# Side-chain choices for a nanobody against an Smr domain

A surface that mixes oily and acidic side chains poses a chemical problem: a binder must cover the nonpolar parts without leaving charged groups stripped of water and unpaired. The site examined here is such a surface, formed mainly by helices and loops of an Smr domain-containing protein from a marine sediment metagenome. All structures and outcomes below come from a structural model and are plausible predictions that no experiment has checked.

Target sequence: MVKVDLHGLTLADAVSEVDREINHNFIQEIEDRRIEFVTGWGNVLQPGVREYLSEHPLVKEIRADGASLRILLEDL

Starting nanobody (VHH): QVQLQESGGGLVQAGGSLRLSCAGSGRTDDINFVAWFRQAPGKEREFVSSIDFSDDKKVYRDSVKGRFTIARDNAANAVYLQMNSLKPEDTAVYYCAALSYLFLKSYWGQGTQVTVSS

A model of the two together, with the target as the first chain:
């Protein structure tokens, strides 16, 4: 499972990185449909990234797991 | 802010073709990404194809590669899904979805029925 470290980024930079990783997964047709985003424990980054992911059509599931968000992407 | 309407569905025999249209209205200039999904009775909705407007990259579900083609028409403010060599297992309601990065929102159409008979 790909792990992407977002901690320490602004929300805008974190959302941009999330979008880049999702697009990379689909364009490269990566077999593993799971991605972990490490957000840390702050009250800005994890809620903001979760909100974006909830609106993304390619995201099937979102699970918060401590300082991370784990997503399941649509199948190819 | 954005409204999507699918059209072009219908009944077709196996091996036939249909072209679906996803027409957008409202504030469509901020749409960055469009995808087609489908849902058959009793099944979960599934991804079919997508197009990213920033680089024109296109992605297809494996079962439709070589048979379906997604394309953007900026002048008509629409995205099309050309479906060739249709099979009974392609029978579903087809939905288009758009994502706006500016508003962090997705928009969904009402769907168009595609029925492929053998």
């Amino acid at each position: 499972m790909v792990k992407v470290d977002l901690h320490g980024l602004t929300l805008a930079d974190a959302v941009s990185e999330v979008d880049r990783e999702i697009n990379h997964n689909f364009i490269q047709e990566i077999e593993d449909r799971r991605i972990e985003f490490v957000t840390g424990w702050g009250n800005v980054l994890q809620p903001g990234v979760r909100e974006y992911l909830s609106e993304h059509p390619l995201v099937k599931e979102i699970r918060a797991d401590g300082a991370s968000l784990r997503i399941l992407l649509e199948d190819l | 802010q954005v409204q999507l309407q699918e059209s072009g569905g219908g009944l077709v025999q196996a091996g036939g073709s249909l072209r679906l249209s996803c027409a957008g209205s409202g504030r469509t200039d901020d749409i960055n990404f469009v995808a087609w999904f489908r849902q058959a009775p009793g099944k979960e909705r599934e991804f079919v194809s997508s197009i990213d407007f920033s680089d024109d990259k296109k992605v297809y579900r494996d079962s439709v590669k070589g048979r379906f083609t997604i394309a953007r028409d900026n002048a008509a403010n629409a995205v099309y899904l050309q479906m060739n060599s249709l099979k009974p297992e392609d029978t579903a309601v087809y939905y288009c979805a758009a994502l706006s990065y500016l508003f962090l929102k997705s928009y969904w159409g009402q769907g168009t029925q595609v029925t492929v008979s053998s």

Numbering is sequential along each chain rather than following an antibody scheme. Substitutions are always in the binder, and each design is made from and compared with the incumbent, the best design so far.

Initially, binder framework residues F37, F47 and W108 cover a patch comprising target F26, P57, L58, E74 and L76. CDR2 lies near target N23 and I27, while CDR3 runs past target D19, Y52 and E55.

## L99I, L104V and S106M

In CDR3, L99 rests against target H56 and P57, L104 meets target Y52, and S106 touches target P57 while hydrogen-bonding to the side chain and backbone of target E55. Replacing all three brings a large predicted loss. The model cannot place this binder reliably, so neither new contacts nor a culprit can be identified.

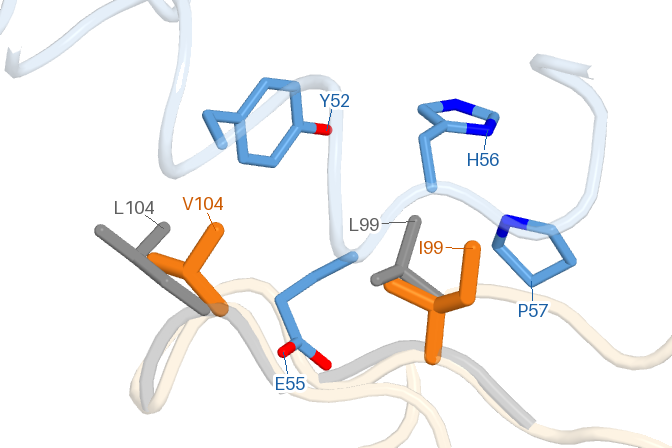
L104V and L99I, overlaid on the earlier pose near target Y52, E55, H56 and P57, with old side chains gray, new ones orange and target residues blue. In every panel, a dashed line is a polar contact in that particular model; the description keeps to bonds found in a majority of the models.

## D55S and Y101V

D55 in CDR2 grazes target I27, and Y101 in CDR3 lies against target D19. The design ranks higher and becomes the incumbent. S55 makes no lasting contact, but V101 meets both target D19 and Y52, and binder F33 gains target H56 and P57. A smaller residue may let the loops settle closer, or shedding an acid may suit this acidic target; the two effects are not separated.

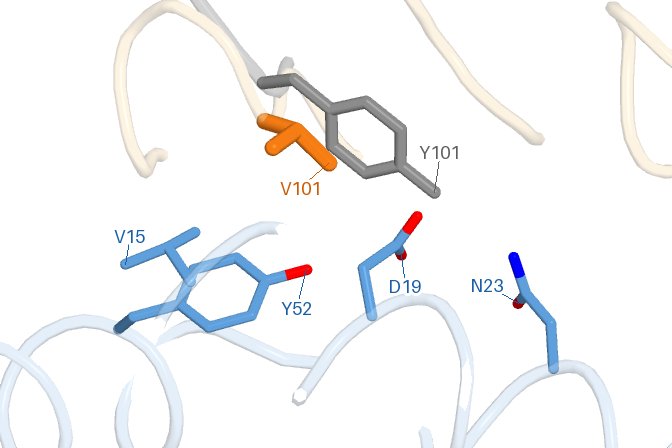
Y101V beside target V15, D19, N23 and Y52.

## K57W and K105Y

K57 in CDR2 leans on target I27, whereas K105 in CDR3 only brushes target E55. With aromatics at both positions, computed binding falls sharply. No dependable pose emerges, leaving open whether added bulk or lost positive charge is responsible.

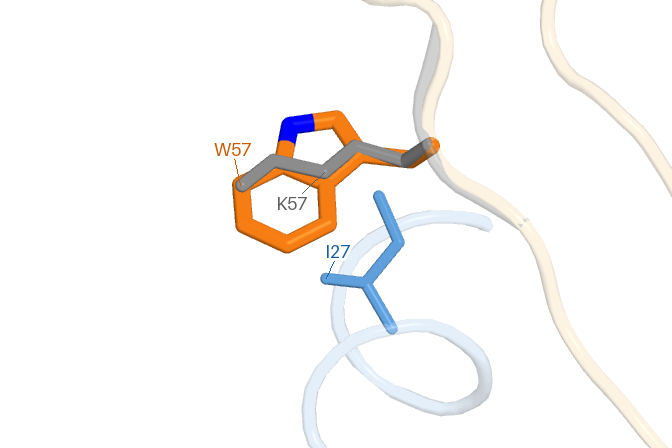
K57W, overlaid on the earlier pose beside target I27.

## V59I and A97L

V59 in CDR2 contacts target F26, and A97 in CDR3 contacts target P57. Enlarging both ranks far lower. Each keeps its partner and I59 adds target N23, but binder F37 loses target E74, and binder F47 loses target F26 and its backbone hydrogen bond to E74. Binder D52 also approaches the like-charged target D19. Despite new hydrogen bonds elsewhere, the extra volume seems to displace the framework.

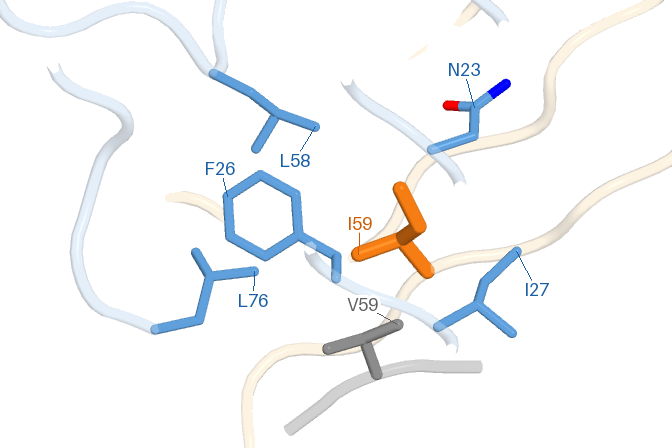
V59I among target N23, F26, I27, L58 and L76.

## S106N

This substitution acts alone on the serine that hydrogen-bonds to target E55 and touches target P57. The predicted loss is large. N106 retains a bond to the E55 backbone but loses the other hydrogen bonding and the proline contact. Polarity is evidently insufficient: serine's short hydroxyl probably supplies a geometry that the longer amide cannot.

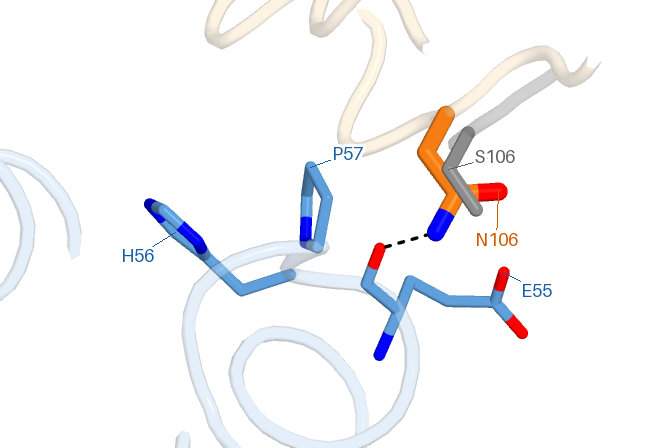
S106N beside target E55, H56 and P57.

## V101Y, L104V and S106Y

In the incumbent, V101 touches target D19 and Y52, L104 touches target V15 and Y52, and S106 bonds to target E55. Computed binding drops steeply with these substitutions. Y101 hydrogen-bonds to target N23, V104 adds target D19, and Y106 lies against target H56 and P57 with no bond to E55. That missing anchor is a plausible cause, though the other changes may contribute.

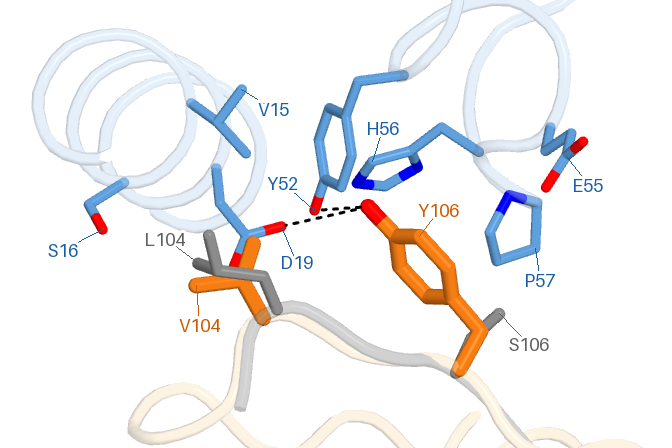
S106Y and L104V near target V15, D19, Y52, E55, H56 and P57, with the old binder overlaid on the new pose.

## V59Q, L104E and S106G

Here the substitutions affect V59 against target F26, L104 against target V15 and Y52, and S106 at target E55. The design ranks much lower. Q59 and E104 only skim the surface, and G106 makes a backbone hydrogen bond to target Y52 instead of E55. Polar groups probably suit the two hydrophobic spots poorly, and glycine has no hydroxyl to offer.

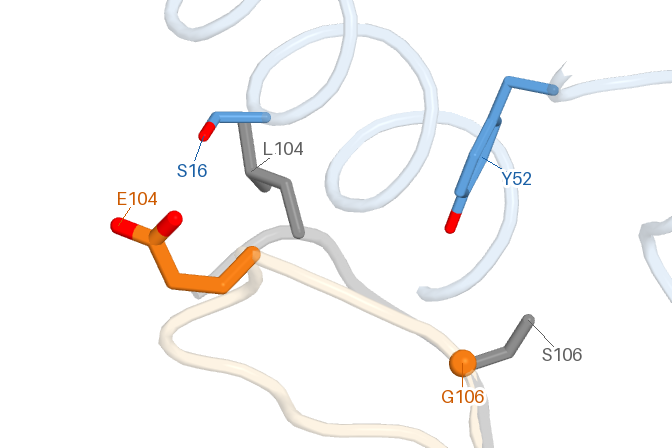
L104E and S106G near target S16 and Y52, with the old binder overlaid on the new pose.

## V59F

Phenylalanine alone replaces the valine that meets target F26. A large predicted loss follows. F59 touches both target F26 and I27, so the contacts do not explain the result; the ring may simply be too bulky for the space.

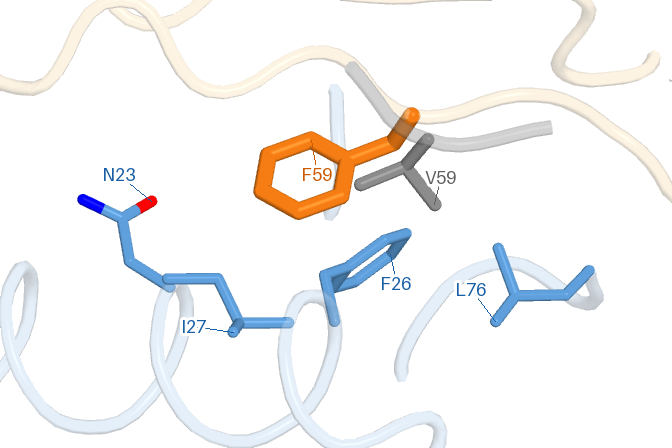
V59F among target N23, F26, I27 and L76.

## F33M, D52T and L99Y

F33 in CDR1 covers target H56, P57 and L58, D52 in CDR2 grazes target N23, and L99 meets target H56 and P57. Computed binding goes down. M33 gives up H56, T52 finds no stable partner, and Y99 spreads onto target Y52 and E55. Binder A97 and S106 both lose target P57, and S106 loses its bond to the E55 side chain, suggesting that the tyrosine crowds its neighbours.

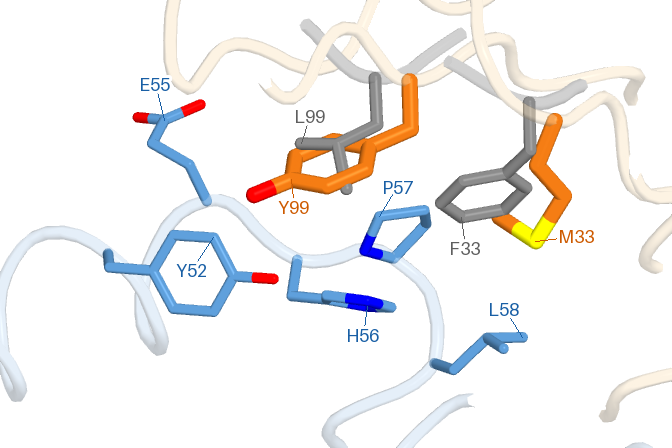
L99Y and F33M beside target Y52, E55, H56, P57 and L58.

## S106H

Histidine takes the place of the serine bonded to target E55. The design ranks lower. H106 hydrogen-bonds to target Y52 and the E55 backbone but not to its carboxylate, while binder F33 loses target H56 and P57 and binder V59 loses target F26. As with asparagine, a larger polar group appears unable to reproduce serine's fit.

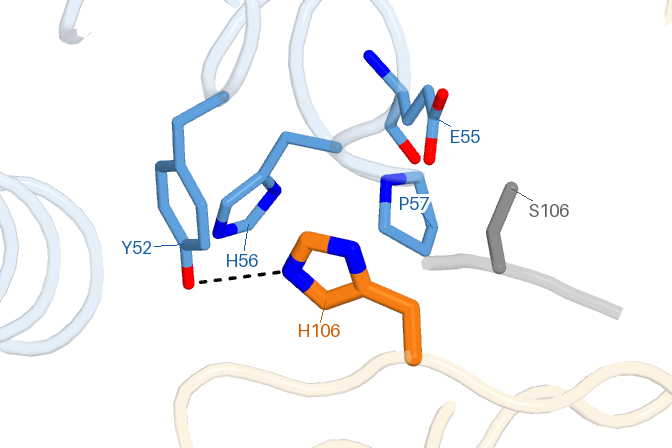
S106H beside target Y52, E55, H56 and P57.

## F33Y, V59S and L104Y

Before substitution, F33 covers target H56, P57 and L58, V59 meets target F26, and L104 meets target V15 and Y52. The outcome is a predicted loss. Y33 shifts to hydrogen-bond with target D19 and N23, S59 bonds to the backbone of target F26, and Y104 keeps leucine's partners. The new bonds, which must compete with water, may not repay the nonpolar contact surrendered.

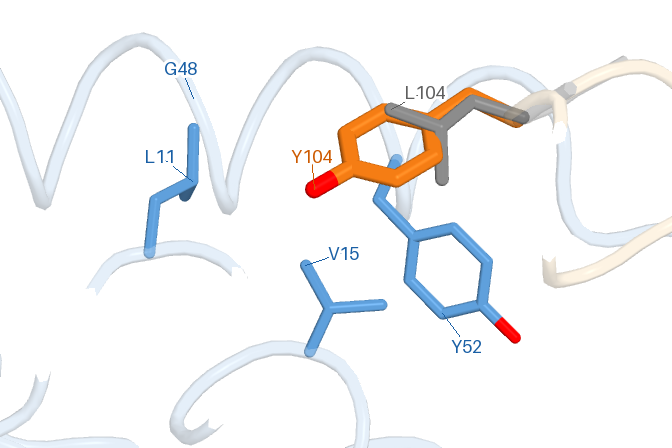
L104Y near target L11, V15, G48 and Y52.

## L104M

The leucine against target V15 and Y52 becomes methionine. Computed binding goes up, making this the incumbent. M104 keeps both partners and also reaches target L11, probably because its unbranched, flexible chain can follow the hydrophobic surface further.

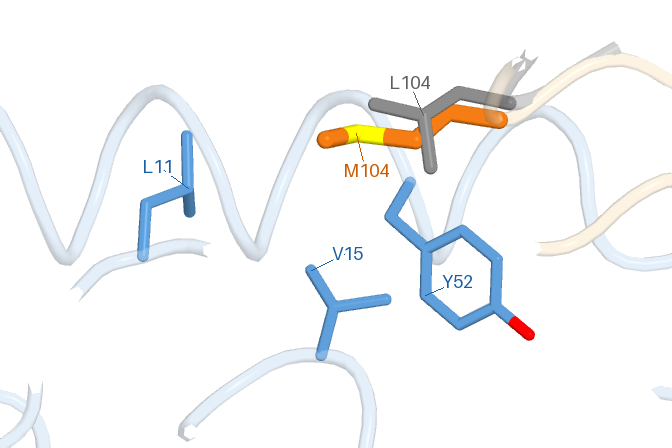
L104M beside target L11, V15 and Y52.

## K57I, V59I and S106Y

K57 touches target I27, V59 touches target F26 and I27, and S106 bonds to target E55. This combination ranks far below the incumbent. Both isoleucines reach target N23, and Y106 bonds to E55 only through its own backbone. Binder F33, F37 and F47 lose target L58, E74 and F26, respectively. The binder appears to shift off its framework contacts, although no single substitution can be blamed.

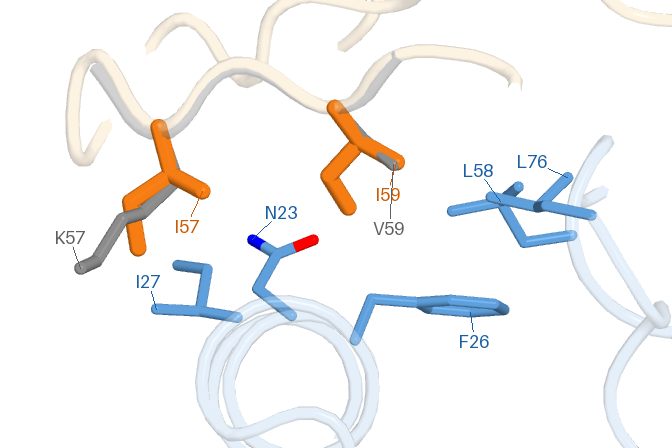
V59I and K57I near target N23, F26, I27, L58 and L76, with the old binder overlaid on the new pose.

## V59I and K105E

V59 lies against target F26 and I27, and K105 is at the edge of contact with target E55. Computed binding declines. The new residues keep the same partners, so contacts offer little explanation. Repulsion between E105 and target E55 is possible, as is crowding by isoleucine.

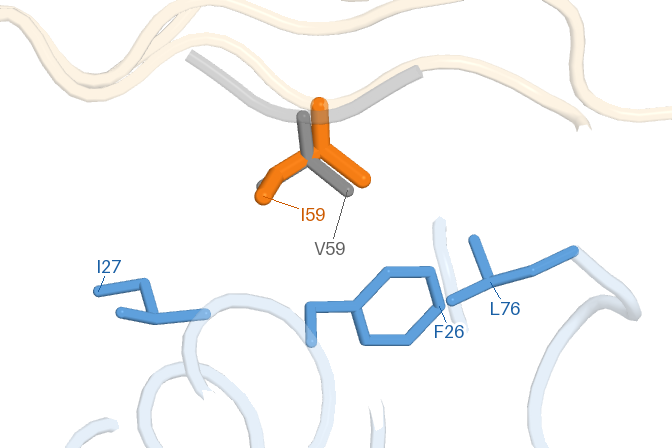
V59I beside target F26, I27 and L76.

## D30E, F33L and D52F

D30 in CDR1 has no persistent contact, F33 covers target H56, P57 and L58, and D52 grazes target N23. A predicted gain makes this design the incumbent. E30 remains unengaged and L33 touches the target only lightly, but F52 nestles against target N23, F26, I27 and L58. Exchanging an acid for a ring on this largely nonpolar patch is the likeliest cause, though it is not tested alone. The gain comes despite binder F47 losing its backbone bond to target E74 and binder V59 losing target I27.

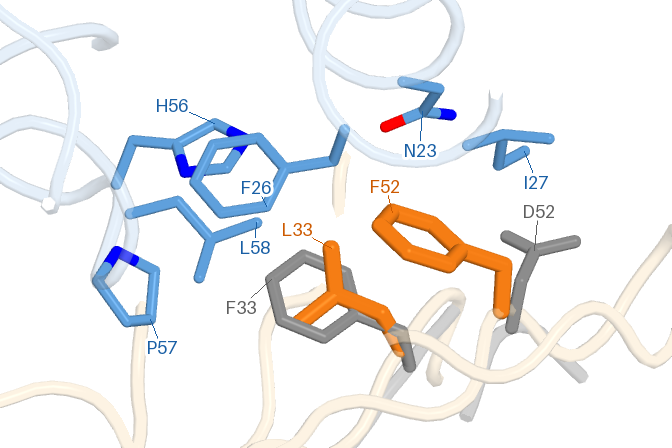
F33L and D52F among target N23, F26, I27, H56, P57 and L58.

## V59F and K105N

V59 now meets target F26 and L76, while K105 still brushes target E55. The design ranks much lower. N105 stays peripheral and F59 adds target I27, but binder F47 loses target F26 and binder R61 loses target L76. Given the earlier result for V59F alone, the ring probably disrupts nearby framework packing.

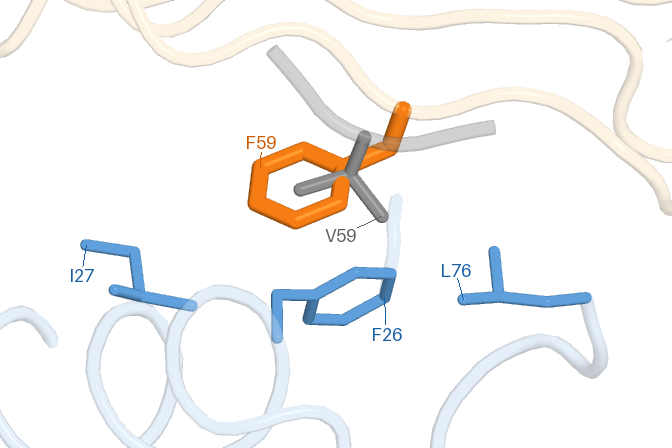
V59F beside target F26, I27 and L76.

## What the target asks of a binder

The best design carries D30E, F33L, D52F, D55S, Y101V and L104M. It ranks far higher than the start, with a confidently predicted interface.

Final sequence: QVQLQESGGGLVQAGGSLRLSCAGSGRTDEINLVAWFRQAPGKEREFVSSIFFSSDKKVYRDSVKGRFTIARDNAANAVYLQMNSLKPEDTAVYYCAALSVLFMKSYWGQGTQVTVSS

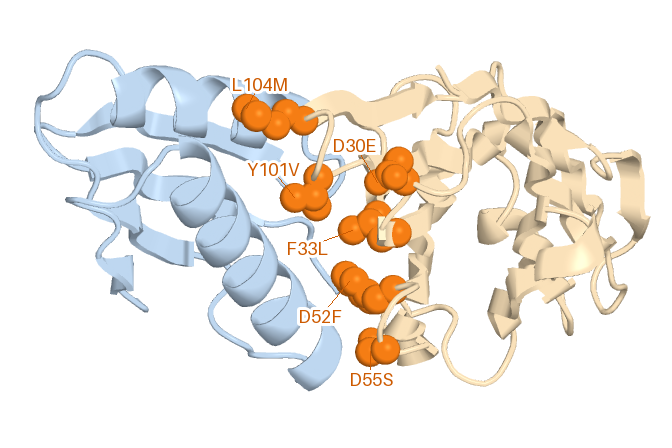
The final complex, with the target pale blue, the binder pale orange and side chains that differ from the start as orange spheres.

The predictions favor a broad nonpolar face. Binder F37, A97, L99 and W108 surround target P57, while binder F47 and F52 cover target F26 and L58. A compact hydrophobic residue suits position 101, by target D19, and a flexible one suits position 104, by target V15 and Y52. At the rim, binder K65 forms a salt bridge with target E29.

They also favor retaining serine at 106, hydrogen-bonded to target E55, and valine at 59, against target F26. Every design altering either ranks lower, with direct evidence from S106N, S106H and V59F. More tentatively, since these changes come only in combinations, the model disfavors added bulk at 97 and 99, an acid at 104, and replacing the lysines at 57 and 105. Above all, it discourages winning a new local contact at the expense of the framework packing or the serine's hydrogen bonds.